Biochemist: A tryptophan stands out on the helical face of our target, the type I-E CRISPR-associated protein Cse2/CasB from Gammaproteobacteria.

The target sequence is: MTYWKLSDDERDKLKSWWVWLDDNCGDRAILRRASSPDDILLSEAFSKFIKQMPATWLSGERIQYTDASMIAAVVARIKVHNEKQSFAKSLAVPSGDKSNHPLSELRFSQLQKSRSEQEFFTRICRAIQLIGGKVNIISITEDMLQWLLEFRQGQARKPQQRLAVRWANDYYANLKN

The starting antibody Fv is: VH: EVQLVESGGGLIQPGGSLRLSCAASGFTISRYAMSWVRQAPGKGLEWVSVIFRVGITLYADSVKGRFTISRDNSKNTLYLQMNSLRAEDTAVYYCARFSFQLGLDVWGQGTTVTVSS VL: DIQLTQSPSFLSASVGDRVTITCRASQGINKYLAWYQQKPGKAPKLLIYAADKLQSGVPSRFSGSGSGTEFTLTISSLQPEDFATYYCLHYYAKQTFGLGTKVEIK

Co-folded model of the target and the binder:
Amino acid sequence: MTYWKLSDDERDKLKSWWVWLDDNCGDRAILRRASSPDDILLSEAFSKFIKQMPATWLSGERIQYTDASMIAAVVARIKVHNEKQSFAKSLAVPSGDKSNHPLSELRFSQLQKSRSEQEFFTRICRAIQLIGGKVNIISITEDMLQWLLEFRQGQARKPQQRLAVRWANDYYANLKN
Amino acid sequence: EVQLVESGGGLIQPGGSLRLSCAASGFTISRYAMSWVRQAPGKGLEWVSVIFRVGITLYADSVKGRFTISRDNSKNTLYLQMNSLRAEDTAVYYCARFSFQLGLDVWGQGTTVTVSS
Amino acid sequence: DIQLTQSPSFLSASVGDRVTITCRASQGINKYLAWYQQKPGKAPKLLIYAADKLQSGVPSRFSGSGSGTEFTLTISSLQPEDFATYYCLHYYAKQTFGLGTKVEIK
Repeated sequence: MTYWKLSDDERDKLKSWWVWLDDNCGDRAILRRASSPDDILLSEAFSKFIKQMPATWLSGERIQYTDASMIAAVVARIKVHNEKQSFAKSLAVPSGDKSNHPLSELRFSQLQKSRSEQEFFTRICRAIQLIGGKVNIISITEDMLQWLLEFRQGQARKPQQRLAVRWANDYYANLKN
Repeated sequence: EVQLVESGGGLIQPGGSLRLSCAASGFTISRYAMSWVRQAPGKGLEWVSVIFRVGITLYADSVKGRFTISRDNSKNTLYLQMNSLRAEDTAVYYCARFSFQLGLDVWGQGTTVTVSS
Repeated sequence: DIQLTQSPSFLSASVGDRVTITCRASQGINKYLAWYQQKPGKAPKLLIYAADKLQSGVPSRFSGSGSGTEFTLTISSLQPEDFATYYCLHYYAKQTFGLGTKVEIK
């Protein structure tokens, strides 16, 4: 299995939807308050999200709706899109506000080792909050989908395609104390 | 009055570069998304690029990698940097104000770019 | 990418005629569709947004309908000033224009 990748069309539509939330703050608030991916599946906010993604998302052919709801809920919490670095690098070197500091090594390890999809959701939302909300929308989406794939089906055969290896490389190589 | 005025068009050889400007008045450019749309002689409208309020940009496939949309909020001005120009880039270039509510609701008069040997 | 198929490409009509122009999307676009009128040498003018909402200052003889993949612009009684080229626009994510419909005097 290869690392999860969004197409150019998926990338453009996801970013455009995130921008669209700025004009639709009621929808954004619903997504940001979700305690679980399931909380939003019946909401109009999720219906609008899935209809703004490619048709293969709407059909469920490309992605399961519970996974799409996790993406919508997590991405809605991003305050600033950081095109210049991976999500995992942002956990080590948060950009922007001087008061932001790296995700602790303990929290980073616990996030990777989440024991359920709900625990992963809770921890990744907390991680975004703790580093100040400046995150690469595309990188975190691909990483979440890879985590879910590996959680259900096992790790990729090639070590360089495994989430844990890619995250460790980006986090520890950039952690500066 | 809300107004958009494009400038910077001209005649250029293939492979050359131009920068188009779009001066906005009657509204603050930083509060809106802005698009470039072009129209080749005798042809239809073709969207080129958008810059959203938060700085995210999108491009038509035909110009991706060659064109860069940007803005200077202090000058209330939108730009389109066009590099590696080709004959098929010959068009009238319009700037337009964008929102998800209204689409492209305010247009400039256009500036002409001719790419010819 | 979403493609818009606009039909007809050319239409000949008389003053007073009811004119219907169709725009078909290659996949569902919700209601993120607008209609524009363009006269020679002029910038396009917004007529209809959100598939069926009339822009301020546009005559009520213009109307839009549709959702999903099939959209129409209707001019209920064509006037002399309505001879122009009409474009549909999908305006979510990448923006995509139809190829246009030229409406001329019969």

Structural biologist: That tryptophan is W20. Numbering is sequential along each chain; antibody residues are marked heavy or light, and the rest are the target's. All structures and binding effects here are computed, not measured.

Biochemist: Would you expect heavy F52->Y to help the antibody engage the target?

Structural biologist: No, it is predicted to hinder engagement. This CDR-H2 ring still rests on V19, and its new hydroxyl hydrogen-bonds to S16. However, light Y92 trades S16 and its backbone bonds to K13 and W17 for contact with K51, which may outweigh the gain.

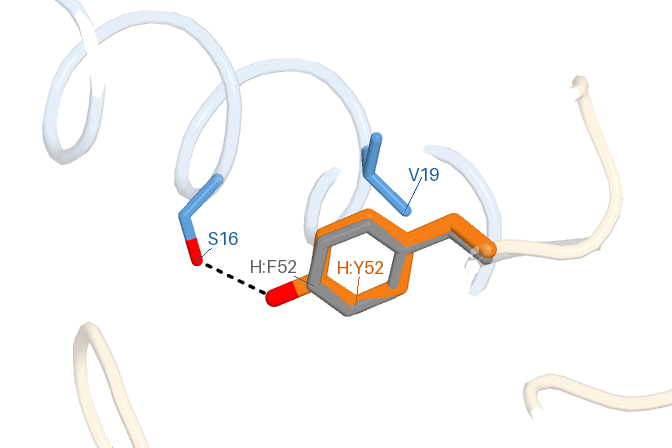
Heavy F52->Y beside S16 and V19, with the old side chain gray, the new one orange and target residues blue. Only one of the repeated predictions is pictured each time, with dashes for its possible hydrogen bonds; the text counts only contacts that most of the models share.

Biochemist: Would swapping to the light Y32->Q mutant improve our hit?

Structural biologist: No, it is a predicted setback. Glutamine preserves this CDR-L1 position's hydrogen bond to W20, but light Y92 again shifts its contacts toward K51. The lost ring may help position that neighbor.

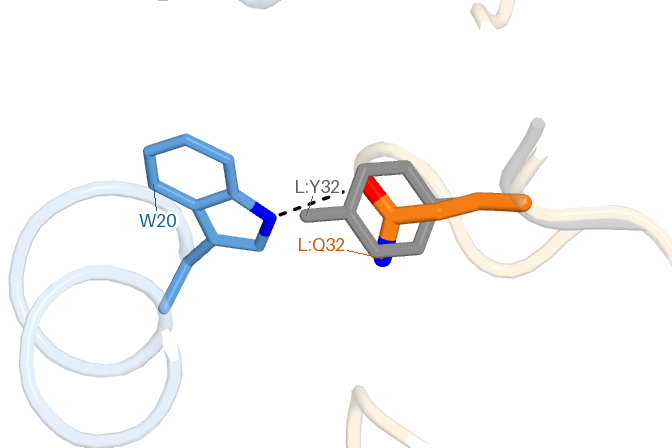
Light Y32->Q near W20, with the old binder laid onto the new pose.

Biochemist: Does heavy V54->T/light K94->R bind less or more avidly than the starting design?

Structural biologist: More avidly, by prediction, so both substitutions carry forward. In CDR-H2, threonine lies against W18 as valine does. In CDR-L3, arginine keeps lysine's salt bridge to D12 and adds packing there. Its broad, charged end may suit that aspartate, but neither substitution can be credited alone.

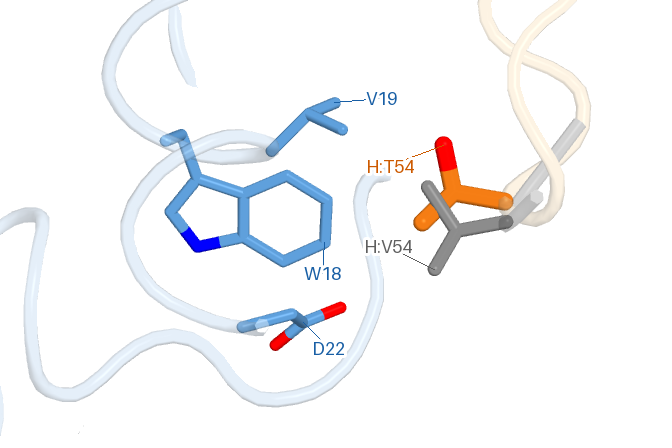
Heavy V54->T with W18, V19 and D22.

Biochemist: I'm curious whether heavy F52->V/light Y92->H holds the target more firmly than the best design so far.

Structural biologist: No, far less firmly in the predictions. The original rings cover V19 and, from CDR-L3, S16, W17 and Q52. Smaller side chains may leave gaps, but the mutant cannot be placed reliably, so its contacts are unknown.

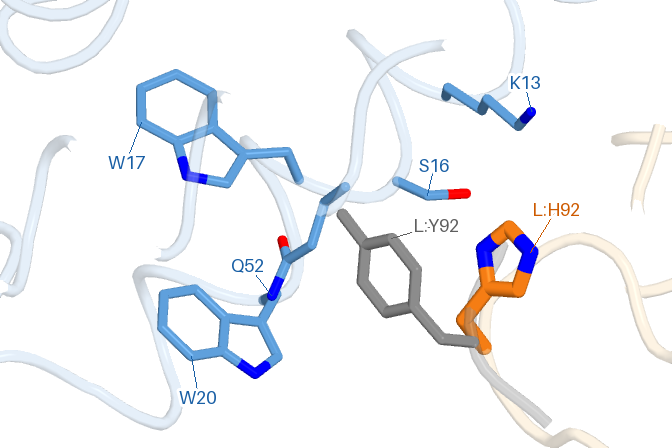
Light Y92->H laid onto the earlier pose, with K13, S16, W17, W20 and Q52.

Biochemist: Could light Y32->M boost binding?

Structural biologist: No, it is expected to reduce binding. Tyrosine both leans on W20 and hydrogen-bonds to it, whereas methionine only grazes it. Light Y92 also leaves S16 and W17 and reaches K51. As with glutamine, a flexible chain seems a poor substitute for the ring.

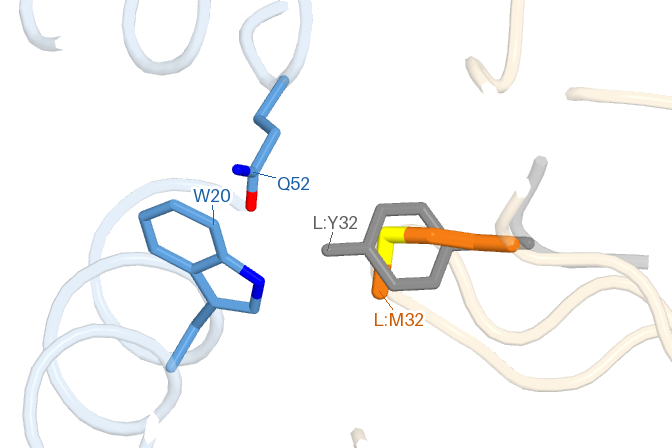
Light Y32->M with W20 and Q52.

Biochemist: Is light R94->N likely to gain or lose affinity?

Structural biologist: It is predicted to lose affinity. Short, neutral asparagine gives up the D12 salt bridge and merely brushes K13, suggesting that reach and charge matter. The bridge from framework residue heavy K64 to D8 also goes, as do some light Y92 contacts.

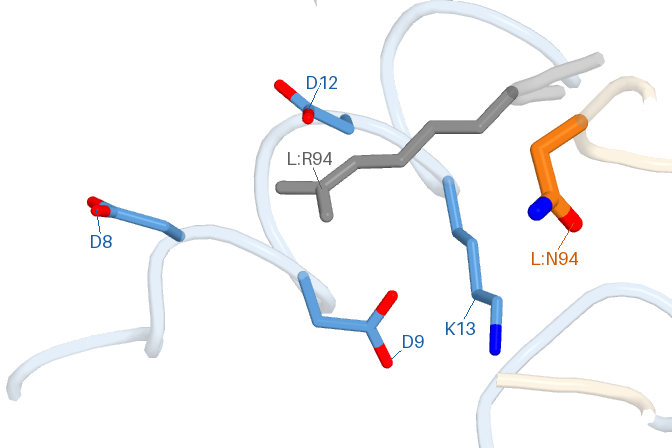
Light R94->N with D8, D9, D12 and K13.

Biochemist: Would you expect heavy L58->G to help?

Structural biologist: No, it should greatly hinder engagement, as modelled. This CDR-H2 leucine sits against D12. Glycine removes the side chain and may loosen the backbone, though there is no trustworthy pose to confirm that.

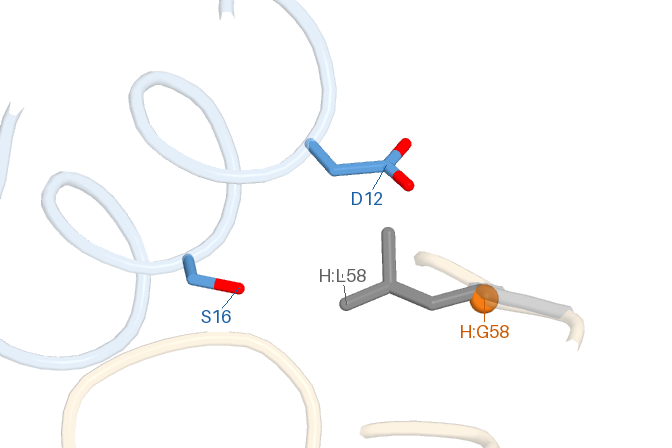
Heavy L58->G laid onto the earlier pose, with D12 and S16.

Biochemist: Would switching to heavy I56->V/heavy L58->V be an improvement?

Structural biologist: No, a large predicted setback. In CDR-H2, heavy I56 spans K15, W18, V19 and H81, while valine reaches only K15 and V19. Heavy V58 still meets D12, but heavy K64 loses D8. Either shortening could be responsible.

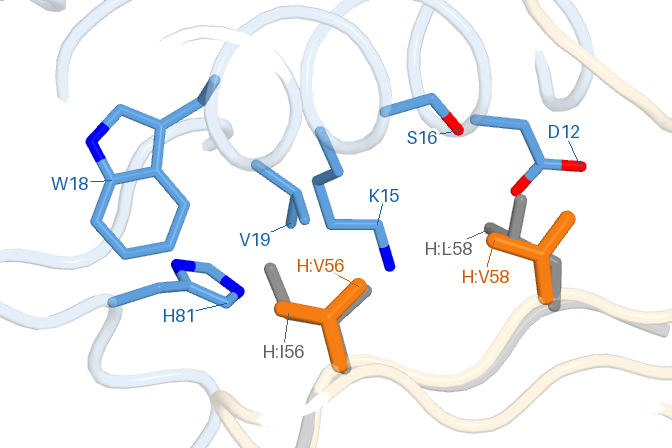
Heavy I56->V/heavy L58->V with D12, K15, S16, W18, V19 and H81.

Biochemist: Does heavy I56->T bind less or more avidly than the best design so far?

Structural biologist: Much less avidly, by prediction. Like valine, threonine keeps K15 and V19 but loses W18 and H81. With nothing else substituted, this suggests that isoleucine's longer hydrophobic reach matters.

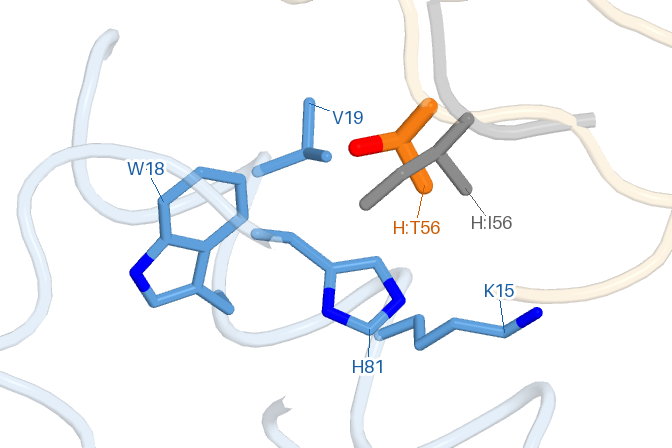
Heavy I56->T with K15, W18, V19 and H81.

Biochemist: Does heavy F52->Y, made on the best design so far, leave the target more firmly bound?

Structural biologist: Yes, more firmly in the predictions, and it is kept. Tyrosine retains V19 while adding packing and a hydrogen bond at S16, which heavy F100 now touches too. This time light Y92 loses nothing. The same substitution hurts the starting design, so its value appears to depend on the heavy T54 and light R94 background.

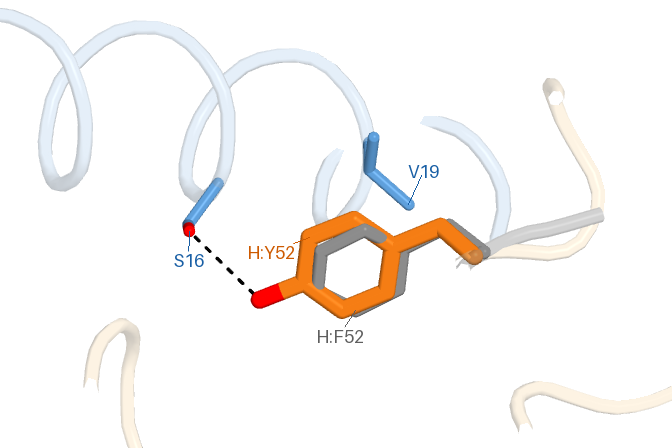
Heavy F52->Y with S16 and V19.

Biochemist: Could heavy R31->S boost binding?

Structural biologist: No, predicted binding stays about level, so arginine remains. Neither side chain at this CDR-H1 position makes lasting contact with the target.

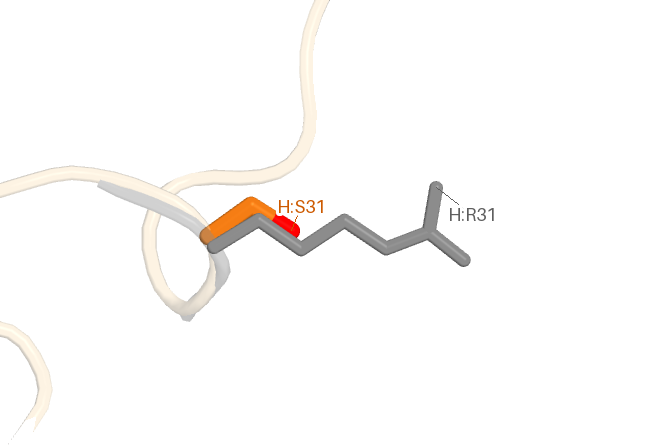
Heavy R31->S, with no target residue near enough to draw.

Biochemist: Is heavy Y52->H/heavy F100->Y likely to gain or lose affinity?

Structural biologist: It is predicted to lose a great deal. Heavy Y52 and, from CDR-H3, heavy F100 share S16 and V19, with the latter also touching W20. More polar rings may suit that patch poorly, but no dependable pose emerges and the effects cannot be separated.

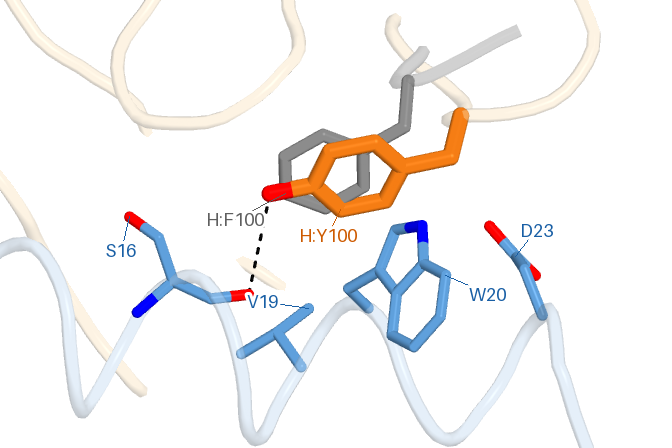
Heavy F100->Y with S16, V19, W20 and D23.

Biochemist: Would you expect heavy L58->F/light R94->K to help engagement?

Structural biologist: No, it is predicted to hinder it badly. Phenylalanine still touches D12, and lysine keeps the salt bridge without arginine's packing. Although heavy I56 picks up V19, heavy Y52 loses S16 and heavy K64 loses D8. The bulkier ring may disturb its neighbors, though lysine could contribute.

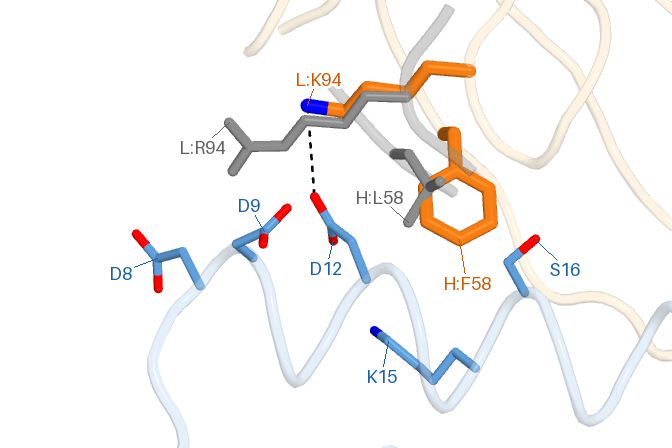
Heavy L58->F/light R94->K with D8, D9, D12, K15 and S16.

Biochemist: Would swapping to light Y92->F improve our hit?

Structural biologist: Yes, a predicted improvement, and it carries forward. Phenylalanine gives up K13 and the hydrogen bonds to Q52 and the W17 backbone, yet still nestles against S16, W17 and Q52 and now reaches W20. Nonpolar contact with the tryptophans may be worth more than those bonds.

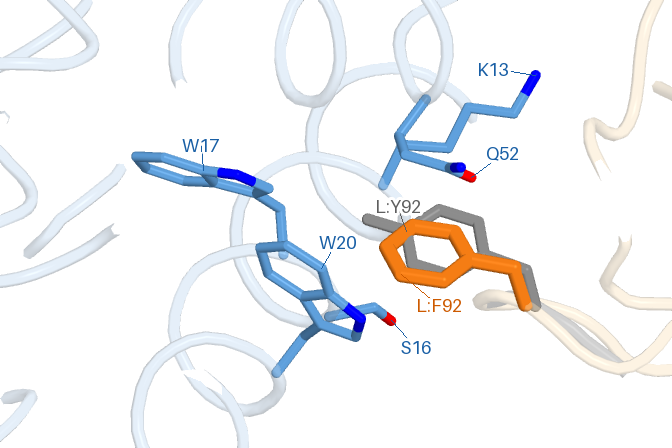
Light Y92->F with K13, S16, W17, W20 and Q52.

Biochemist: Does heavy L58->F/light F92->S bind less or more avidly?

Structural biologist: Far less avidly, as computed. Serine keeps none of the ring's steady contacts, and the antibody shifts. Heavy F58 meets K15 instead of D12, heavy Y52 loses S16, and heavy K64 loses D8. Heavy T54 gains D22 and H81, but heavy R53 approaches the similarly charged R28. Either substitution could drive the shift.

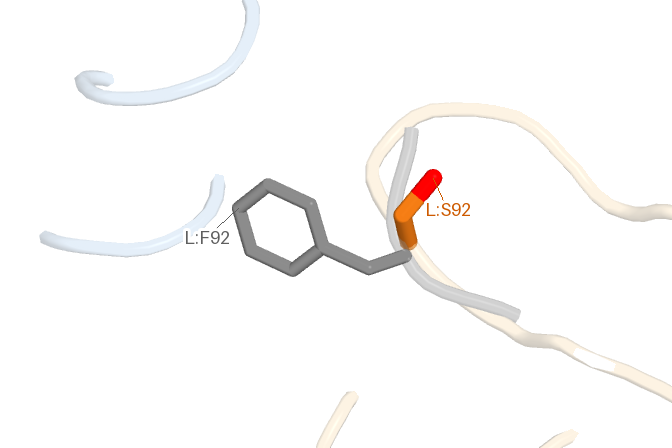
Light F92->S, with the old binder laid onto the new pose and no target residue near enough to draw.

Biochemist: Which design is best overall?

Structural biologist: The one carrying heavy F52->Y/heavy V54->T/light Y92->F/light K94->R. It is predicted to bind far better than the start, with a confidently modelled interface.

Its sequence is: VH: EVQLVESGGGLIQPGGSLRLSCAASGFTISRYAMSWVRQAPGKGLEWVSVIYRTGITLYADSVKGRFTISRDNSKNTLYLQMNSLRAEDTAVYYCARFSFQLGLDVWGQGTTVTVSS VL: DIQLTQSPSFLSASVGDRVTITCRASQGINKYLAWYQQKPGKAPKLLIYAADKLQSGVPSRFSGSGSGTEFTLTISSLQPEDFATYYCLHYFARQTFGLGTKVEIK

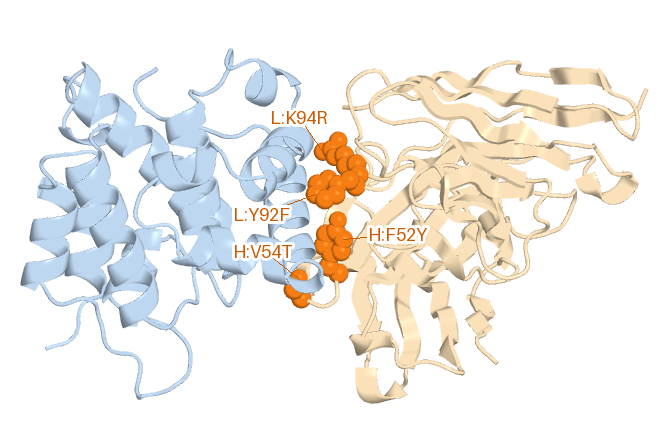
The final complex, with the target pale blue, the binder pale orange and side chains that differ from the start as orange spheres.

Biochemist: So what does this target want from a binder?

Structural biologist: The predictions favor aromatic rings around S16, W17, V19 and W20: light Y32, light F92, heavy F100 and, depending on background, heavy Y52. They favor heavy I56 reaching W18 and H81, with heavy T54 alongside, and heavy L58 against D12. Long, positive side chains meet the acidic residues, light R94 at D12, heavy K64 at D8 and heavy R53 at D23, though the latter two are never varied.

They argue against replacing those rings with small or flexible side chains, shortening heavy I56, or putting a short, neutral residue in place of light R94. Heavy L58 also looks best left alone, since every mutant altering it fares far worse, although only glycine is tried by itself.